Tuning a minibinder against a Marinobacter DUF7673 protein

The target is a DUF7673 domain-containing protein from Marinobacter, possibly just one domain of it.

Target sequence: MAARLAAQRMFIETELPVIRQRGQAALFRLLPVALSDTGQSSVVARFLLGLYNGKRFPMDMTELRRLDRALLVDCLAVLEMDHQPEMEIHLYVENGGTLFEELADRFQ

Starting binder: QTLEEVLAEYEREFRDNPEYIAELRAAAERYAPLGGPDDPRGIRLLRQAFRSMKREFEAEEAQ

Predicted complex (target, then binder):
Amino acid sequence: MAARLAAQRMFIETELPVIRQRGQAALFRLLPVALSDTGQSSVVARFLLGLYNGKRFPMDMTELRRLDRALLVDCLAVLEMDHQPEMEIHLYVENGGTLFEELADRFQ
Amino acid sequence: QTLEEVLAEYEREFRDNPEYIAELRAAAERYAPLGGPDDPRGIRLLRQAFRSMKREFEAEEAQ
């Protein structure tokens, strides 16, 4: 009990802030890719939309196999941050609701 | 303020870190088409991107 609580506090104090900062930086590296129109852009866009609204935008996880490694690593960083979120994914972005709905319109 | 001016601000702050400057420039290039060099939306998104990249950089250095 005591060892588990101490480990949890250590995680919250030392690792979680880094996870959140890496995730936010990764999100901003992914956004312009998602908004472009390359083959990998649609995979990144569906990944972000899946985090935004999984019921509207279910994600086929095998599509991540199509990403080059740098994009995959950034998706994983965003996912790790979103595991214990401070806020919804679009709220990290100024006018994010508008931006994510613009992104959604490209997929109908 | 233009995308070039925003980039120059961060390049001056991190002039001793060429790999980091290369990442800032890559981000600026990816954001430039989103509204052109003077479009407020592209500039605001780039500023957010640069702030988040700086926080990531500083957090990694603190470890």
């Amino acid at each position: 009990m005591a060892a588990r609580l101490a480990a949890q506090r250590m995680f919250i104090e030392t690792e979680l802030p880094v996870i959140r900062q890496r995730g936010q930086a990764a999100l901003f590296r992914l956004l312009p890719v998602a908004l472009s129109d390359t083959g990998q852009s649609s995979v990144v866009a569906r990944f972000l939309l899946g985090l935004y609204n999984g019921k509207r935008f279910p994600m086929d996880m095998t599509e991540l196999r199509r990403l080059d490694r740098a994009l995959l690593v950034d998706c994983l960083a965003v996912l790790e941050m979103d595991h214990q979120p401070e806020m919804e994914i679009h709220l990290y972005v100024e006018n994010g609701g508008t931006l994510f709905e613009e992104l959604a319109d490209r997929f109908q | 303020q233009t995308l070039e001016e925003v980039l120059a601000e961060y390049e001056r702050e991190f002039r001793d870190n060429p790999e980091y400057i290369a990442e800032l420039r890559a981000a600026a290039e990816r954001y430039a088409p989103l509204g052109g060099p003077d479009d407020p939306r592209g500039i605001r998104l780039l500023r957010q991107a640069f702030r988040s990249m700086k926080r990531e950089f500083e957090a990694e250095e603190a470890q």

All structures and binding effects here come from computation, not laboratory measurement.

The 63-residue binder meets the target with its second and third helices. From helix 2, Arg30, Tyr31 and Leu34 cover target Pro32, Val33 and Leu35. Helix 3 runs past target Phe28, Ala25 and Gln21, with Gln48 reaching the loop around target Glu94. Binder Arg41, Glu56 and Glu60 form salt bridges with target Glu102, Arg29 and Arg22, respectively.

Each variant carries one binder mutation and is compared with the template, the best design so far.

1. Would p.Pro37Lys tighten or loosen the grip on the target? Result: Tighten it, the prediction says. Position 37 lies in a binder loop, and neither proline nor lysine makes steady contact with the target, so the contacts don't explain the gain. This variant becomes the template.

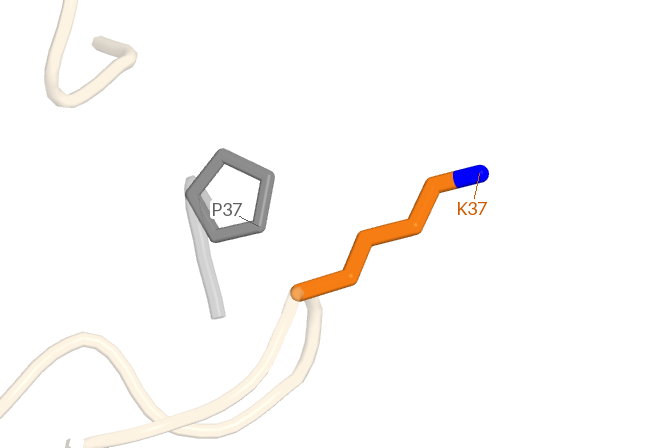
The p.Pro37Lys site has no target residue close enough to draw; close-ups show the old side chain in gray, the new in orange and target residues in blue. These views use one predicted model apiece and draw its polar contacts as dashes; only those that persist from model to model count as bonds in the text.

2. What is the impact of p.Ser52Ala on binding strength? Result: Predicted strength increases greatly. Both side chains sit in helix 3 against target Gln24 and Ala25, and binder Gln48 now adds a hydrogen bond to target Glu94. Alanine favors helices and spares this close contact a hydroxyl that needs a partner, which may explain the gain. The mutation joins the template.

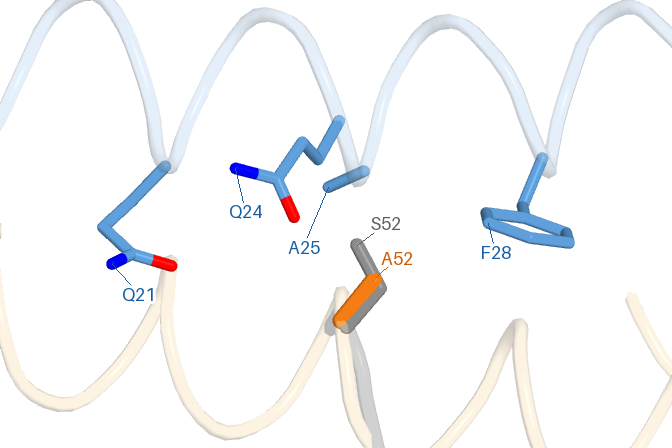
p.Ser52Ala with target Gln21, Gln24, Ala25 and Phe28.

3. Should I prioritize p.Ala59Val when choosing binders to make? Result: No particular reason; computed binding is about the same. Near the end of helix 3, valine keeps alanine's contact with target Gln21 and also reaches Val18, while binder Gln48 loses its new hydrogen bond. The extra bulk fits but brings no net benefit, so alanine stays.

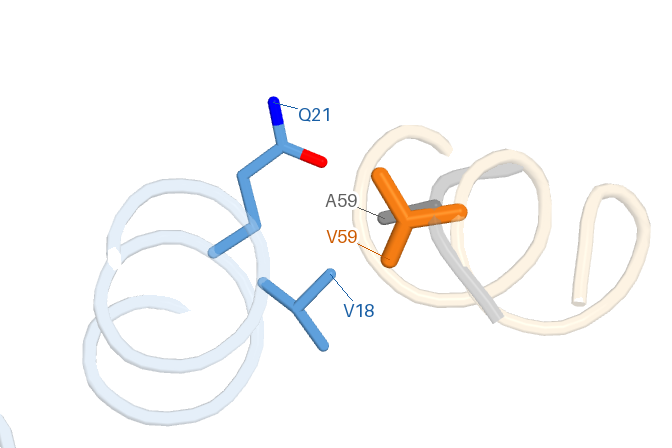
p.Ala59Val with target Val18 and Gln21.

4. Would p.Arg55Ala tighten or loosen the grip? Result: Neither, in the model. This helix 3 arginine lies against target Gln21 and hydrogen-bonds to it, whereas alanine only grazes it. That contact seems dispensable, but the template is unchanged.

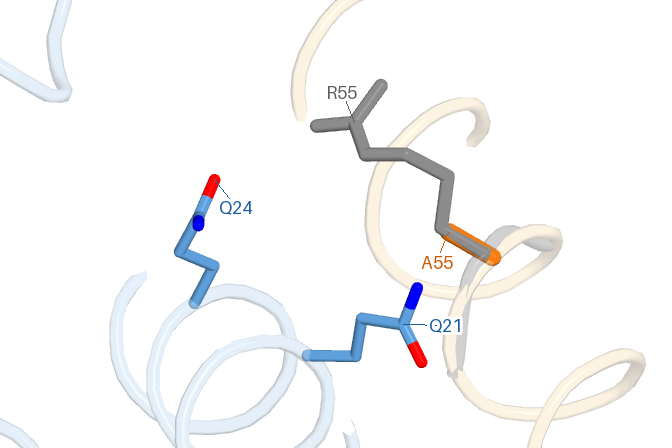
p.Arg55Ala with target Gln21 and Gln24.

5. How does p.Gln48His affect binding strength? Result: Predicted strength drops sharply. Glutamine rests on target Phe28 and hydrogen-bonds to both the backbone and side chain of Glu94. Histidine keeps only Phe28. Helix 2 also changes its hold, with Arg30 leaving target Pro32 and Val33, and Tyr31 losing its bond to the Phe28 backbone. The rigid ring probably cannot match the reach of the flexible amide. Gln48 stays.

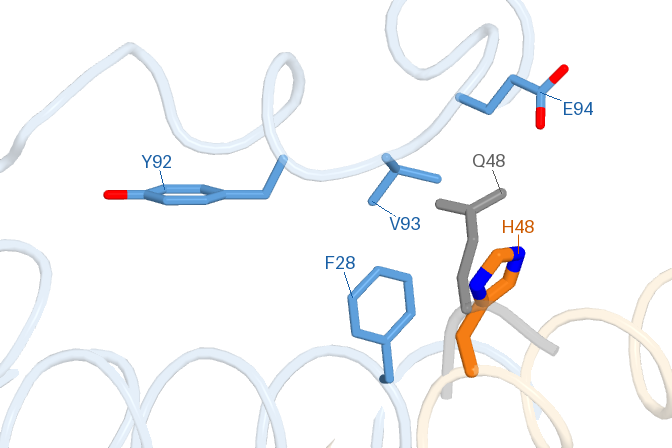
p.Gln48His with target Phe28, Tyr92, Val93 and Glu94.

6. Should I prioritize p.Ala27Thr? Result: Yes; modelled binding rises. Alanine at this helix 2 position has no steady target contact, and threonine just brushes target Arg29. A small polar group may suit that charged neighbor, though so faint a contact is a thin explanation. Thr27 joins the template.

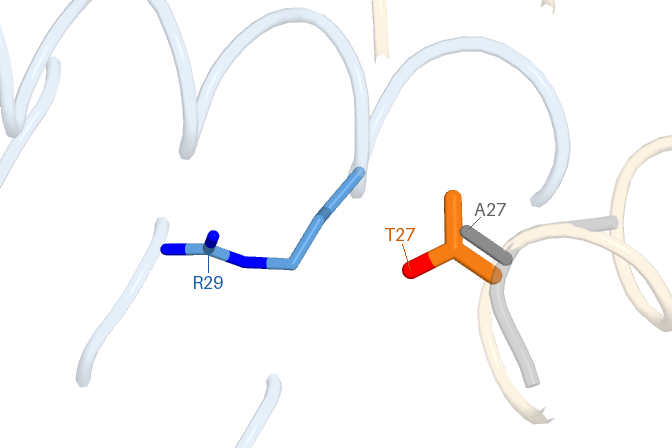
p.Ala27Thr with target Arg29.

7. Would p.Glu56Asn tighten or loosen the grip? Result: Loosen it, as computed. Glutamate in helix 3 lies across target Arg22 and Ala25 and forms a salt bridge with Arg29. Shorter, neutral asparagine picks up Gln21 and a hydrogen bond to the Arg22 backbone, but gives up the bridge, the likely cost. Binder Met53 also loses touch with target Arg29. Glu56 stays.

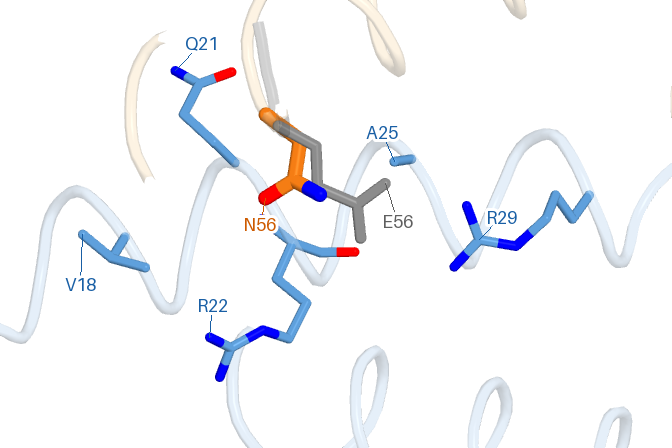
p.Glu56Asn with target Gln21, Arg22, Ala25 and Arg29.

8. What does p.Glu61Asp do to binding strength? Result: Predicted strength is essentially unaffected. The swap shortens a helix 3 side chain while keeping its charge, and neither version steadily touches the target. It is not carried forward.

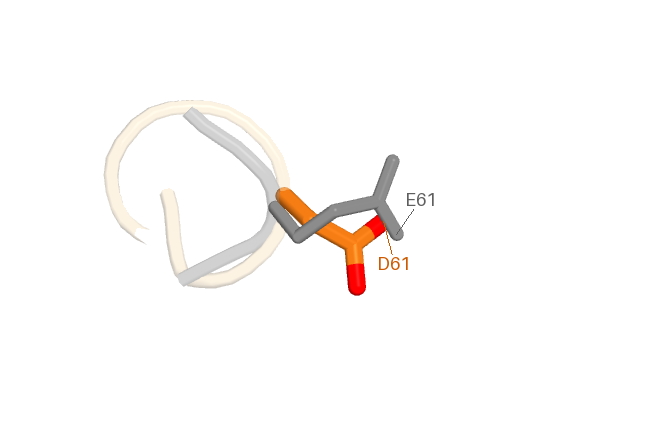
p.Glu61Asp, with no target residue near enough to draw.

9. Is p.Ala49Gly worth prioritizing? Result: Not particularly; expected binding holds level. Alanine's methyl group on helix 3 meets target Phe28, while glycine hardly reaches the ring. Binder Leu45 gains contact with target Leu99, perhaps compensating. The template keeps alanine.

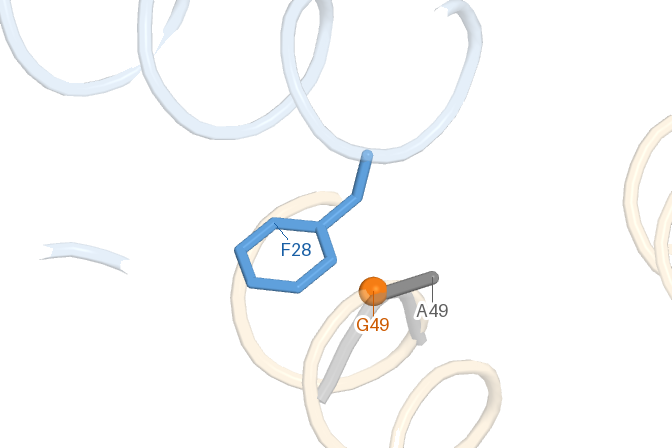
p.Ala49Gly with target Phe28.

10. Would p.Glu56Val tighten or loosen the grip? Result: The model says it loosens. Valine touches target Gln21 and Arg22 but cannot form glutamate's salt bridge with Arg29. Binder Arg30 gains a bridge to target Asp74, yet also comes close to the like-charged Arg29. A nonpolar group appears no substitute for the acid, and Glu56 remains.

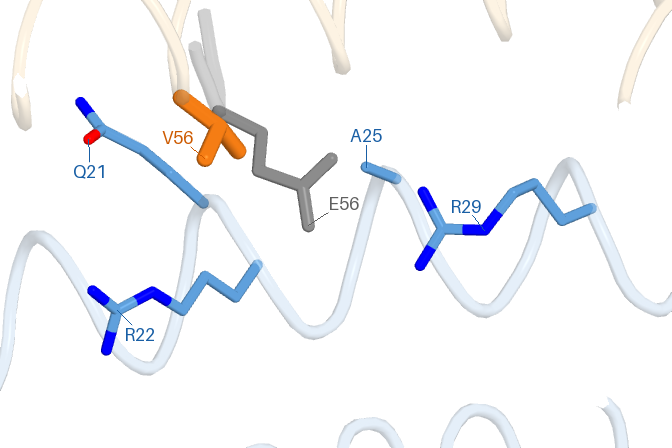
p.Glu56Val with target Gln21, Arg22, Ala25 and Arg29.

11. What is the impact of p.Ala52Val? Result: Computed binding strength falls steeply. Valine keeps alanine's contacts with target Gln24 and Ala25 and adds Phe28. However, binder Gln48 loses its packing and side-chain hydrogen bond with target Glu94, and binder Met53 parts from target Arg29. The branched side chain probably crowds a spot sized for a methyl group. Ala52 stays.

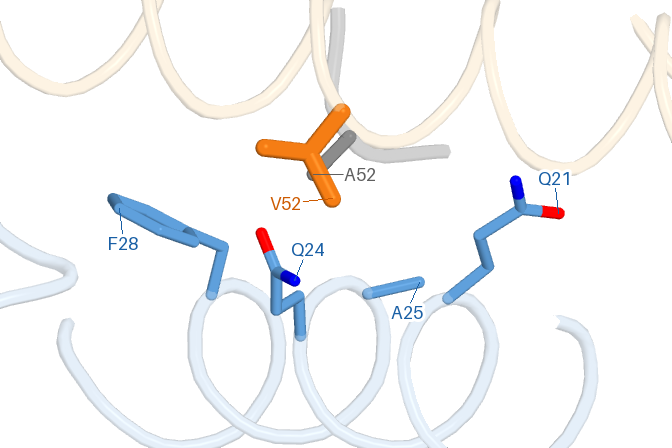
p.Ala52Val with target Gln21, Gln24, Ala25 and Phe28.

12. Should I prioritize p.Arg44Lys? Result: No special reason; predicted binding changes little. Arginine on helix 3 forms a salt bridge with target Glu94, which lysine only skims, and binder Gln48 loses its bond to that same side chain. Neither interaction looks essential. The template keeps arginine.

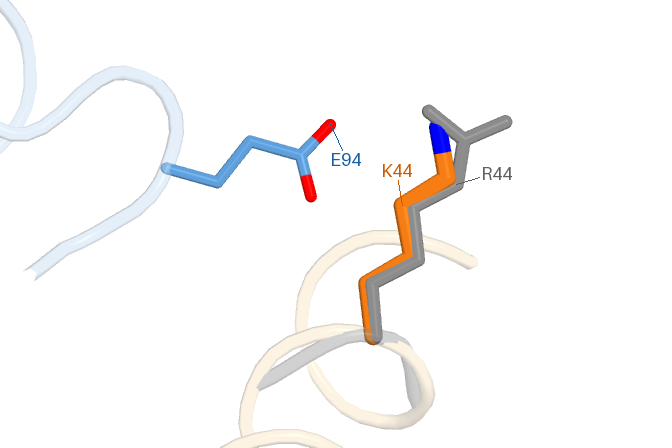
p.Arg44Lys with target Glu94.

13. Would p.Ala59Arg tighten or loosen the grip? Result: It is predicted to loosen it. Arginine touches target Val18 and Gln21, as alanine does in this template, but neighboring binder Glu60 no longer rests against target Arg22. Since valine is tolerated here, length or positive charge near Arg22 may be the trouble. Ala59 stays.

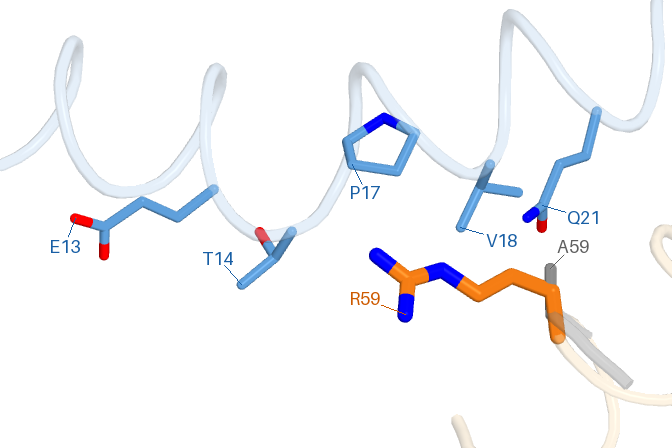
p.Ala59Arg with target Glu13, Thr14, Pro17, Val18 and Gln21.

14. How does p.Glu56Gly affect binding strength? Result: Modelled strength decreases greatly. Glycine gives up the salt bridge to target Arg29 and the packing against Arg22 and Ala25, leaving a faint touch on Gln21. Asparagine and valine retain some packing, which may be why they fare less badly; glycine also tends to destabilize helices. Glu56 is kept.

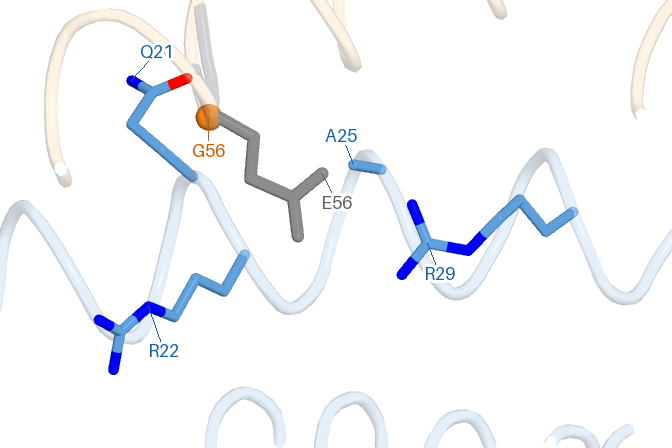
p.Glu56Gly with target Gln21, Arg22, Ala25 and Arg29.

15. Does p.Arg41Tyr deserve priority? Result: Not especially; computed binding is much the same. This helix 3 position trades a salt bridge with target Glu102 for contacts with Glu94 and Asn95, including a hydrogen bond to the Glu94 backbone. The exchange seems roughly even, and the template keeps arginine.

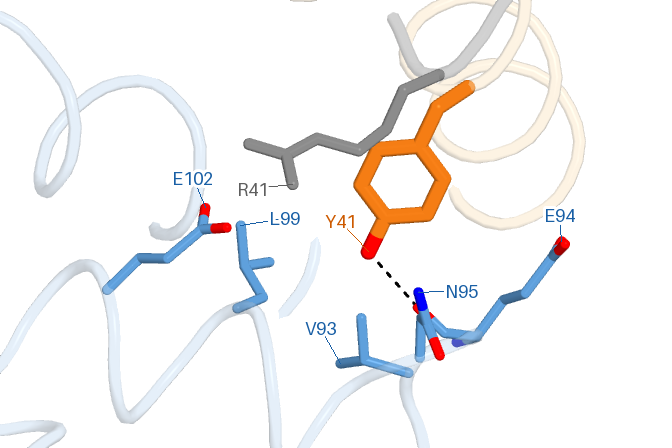
p.Arg41Tyr with target Glu94, Asn95 and Glu102.

16. Would p.Asn17Lys tighten or loosen the grip? Result: Likely neither, by the prediction. Position 17 is in a binder loop with no steady target contact before or after, so the added charge has no evident partner there. Asn17 stays.

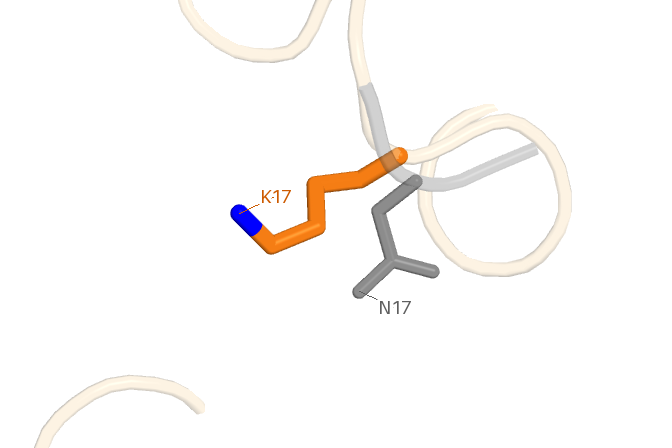
p.Asn17Lys, with no target residue close enough to show.

17. What is the impact of p.Ala49Glu? Result: Predicted binding strength drops by a large margin. Glutamate still meets target Phe28, but the binder shifts its pose, and its Arg30 leaves target Pro32 and Val33. Given that glycine is tolerated, a larger, charged group probably fits poorly against the nonpolar ring. Ala49 stays.

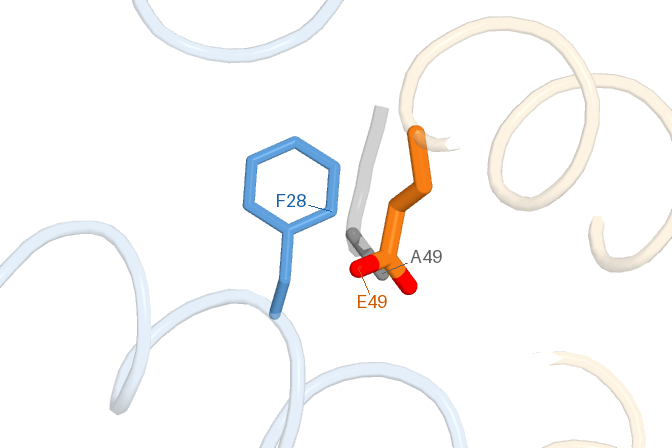
p.Ala49Glu with target Phe28.

The best design is the template from variant 6, carrying p.Ala27Thr, p.Pro37Lys and p.Ser52Ala. It is predicted to bind far better than the starting design, and its interface is modelled with confidence.

Final binder: QTLEEVLAEYEREFRDNPEYIAELRATAERYAPLGGKDDPRGIRLLRQAFRAMKREFEAEEAQ

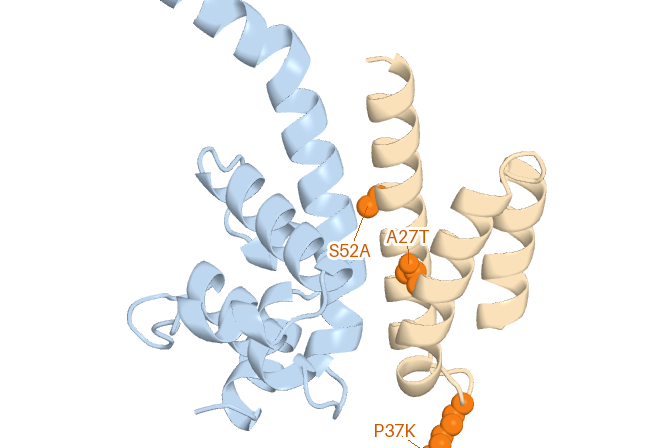
The final complex, with the target in pale blue, the binder in pale orange and side chains that differ from the start as orange spheres.

So what does this target want? The predictions favor small side chains where helix 3 passes target Gln24, Ala25 and Phe28: alanine at binder position 52, and alanine or glycine at 49. On either side, they favor glutamine at 48, reaching the backbone of target Glu94, and glutamate at 56, pairing with target Arg29 while lying across Arg22 and Ala25. Binder Arg30, Tyr31 and Leu34 hold the patch around target Pro32, though they are not varied here. Thr27 and Lys37 are favored for less clear reasons.

Binder positions 17, 41, 44, 55 and 61 tolerate the swaps tried, and 59 accepts alanine or valine. The predictions argue against serine and especially valine at 52, glutamate at 49, histidine at 48, arginine at 59, and giving up the acid at 56.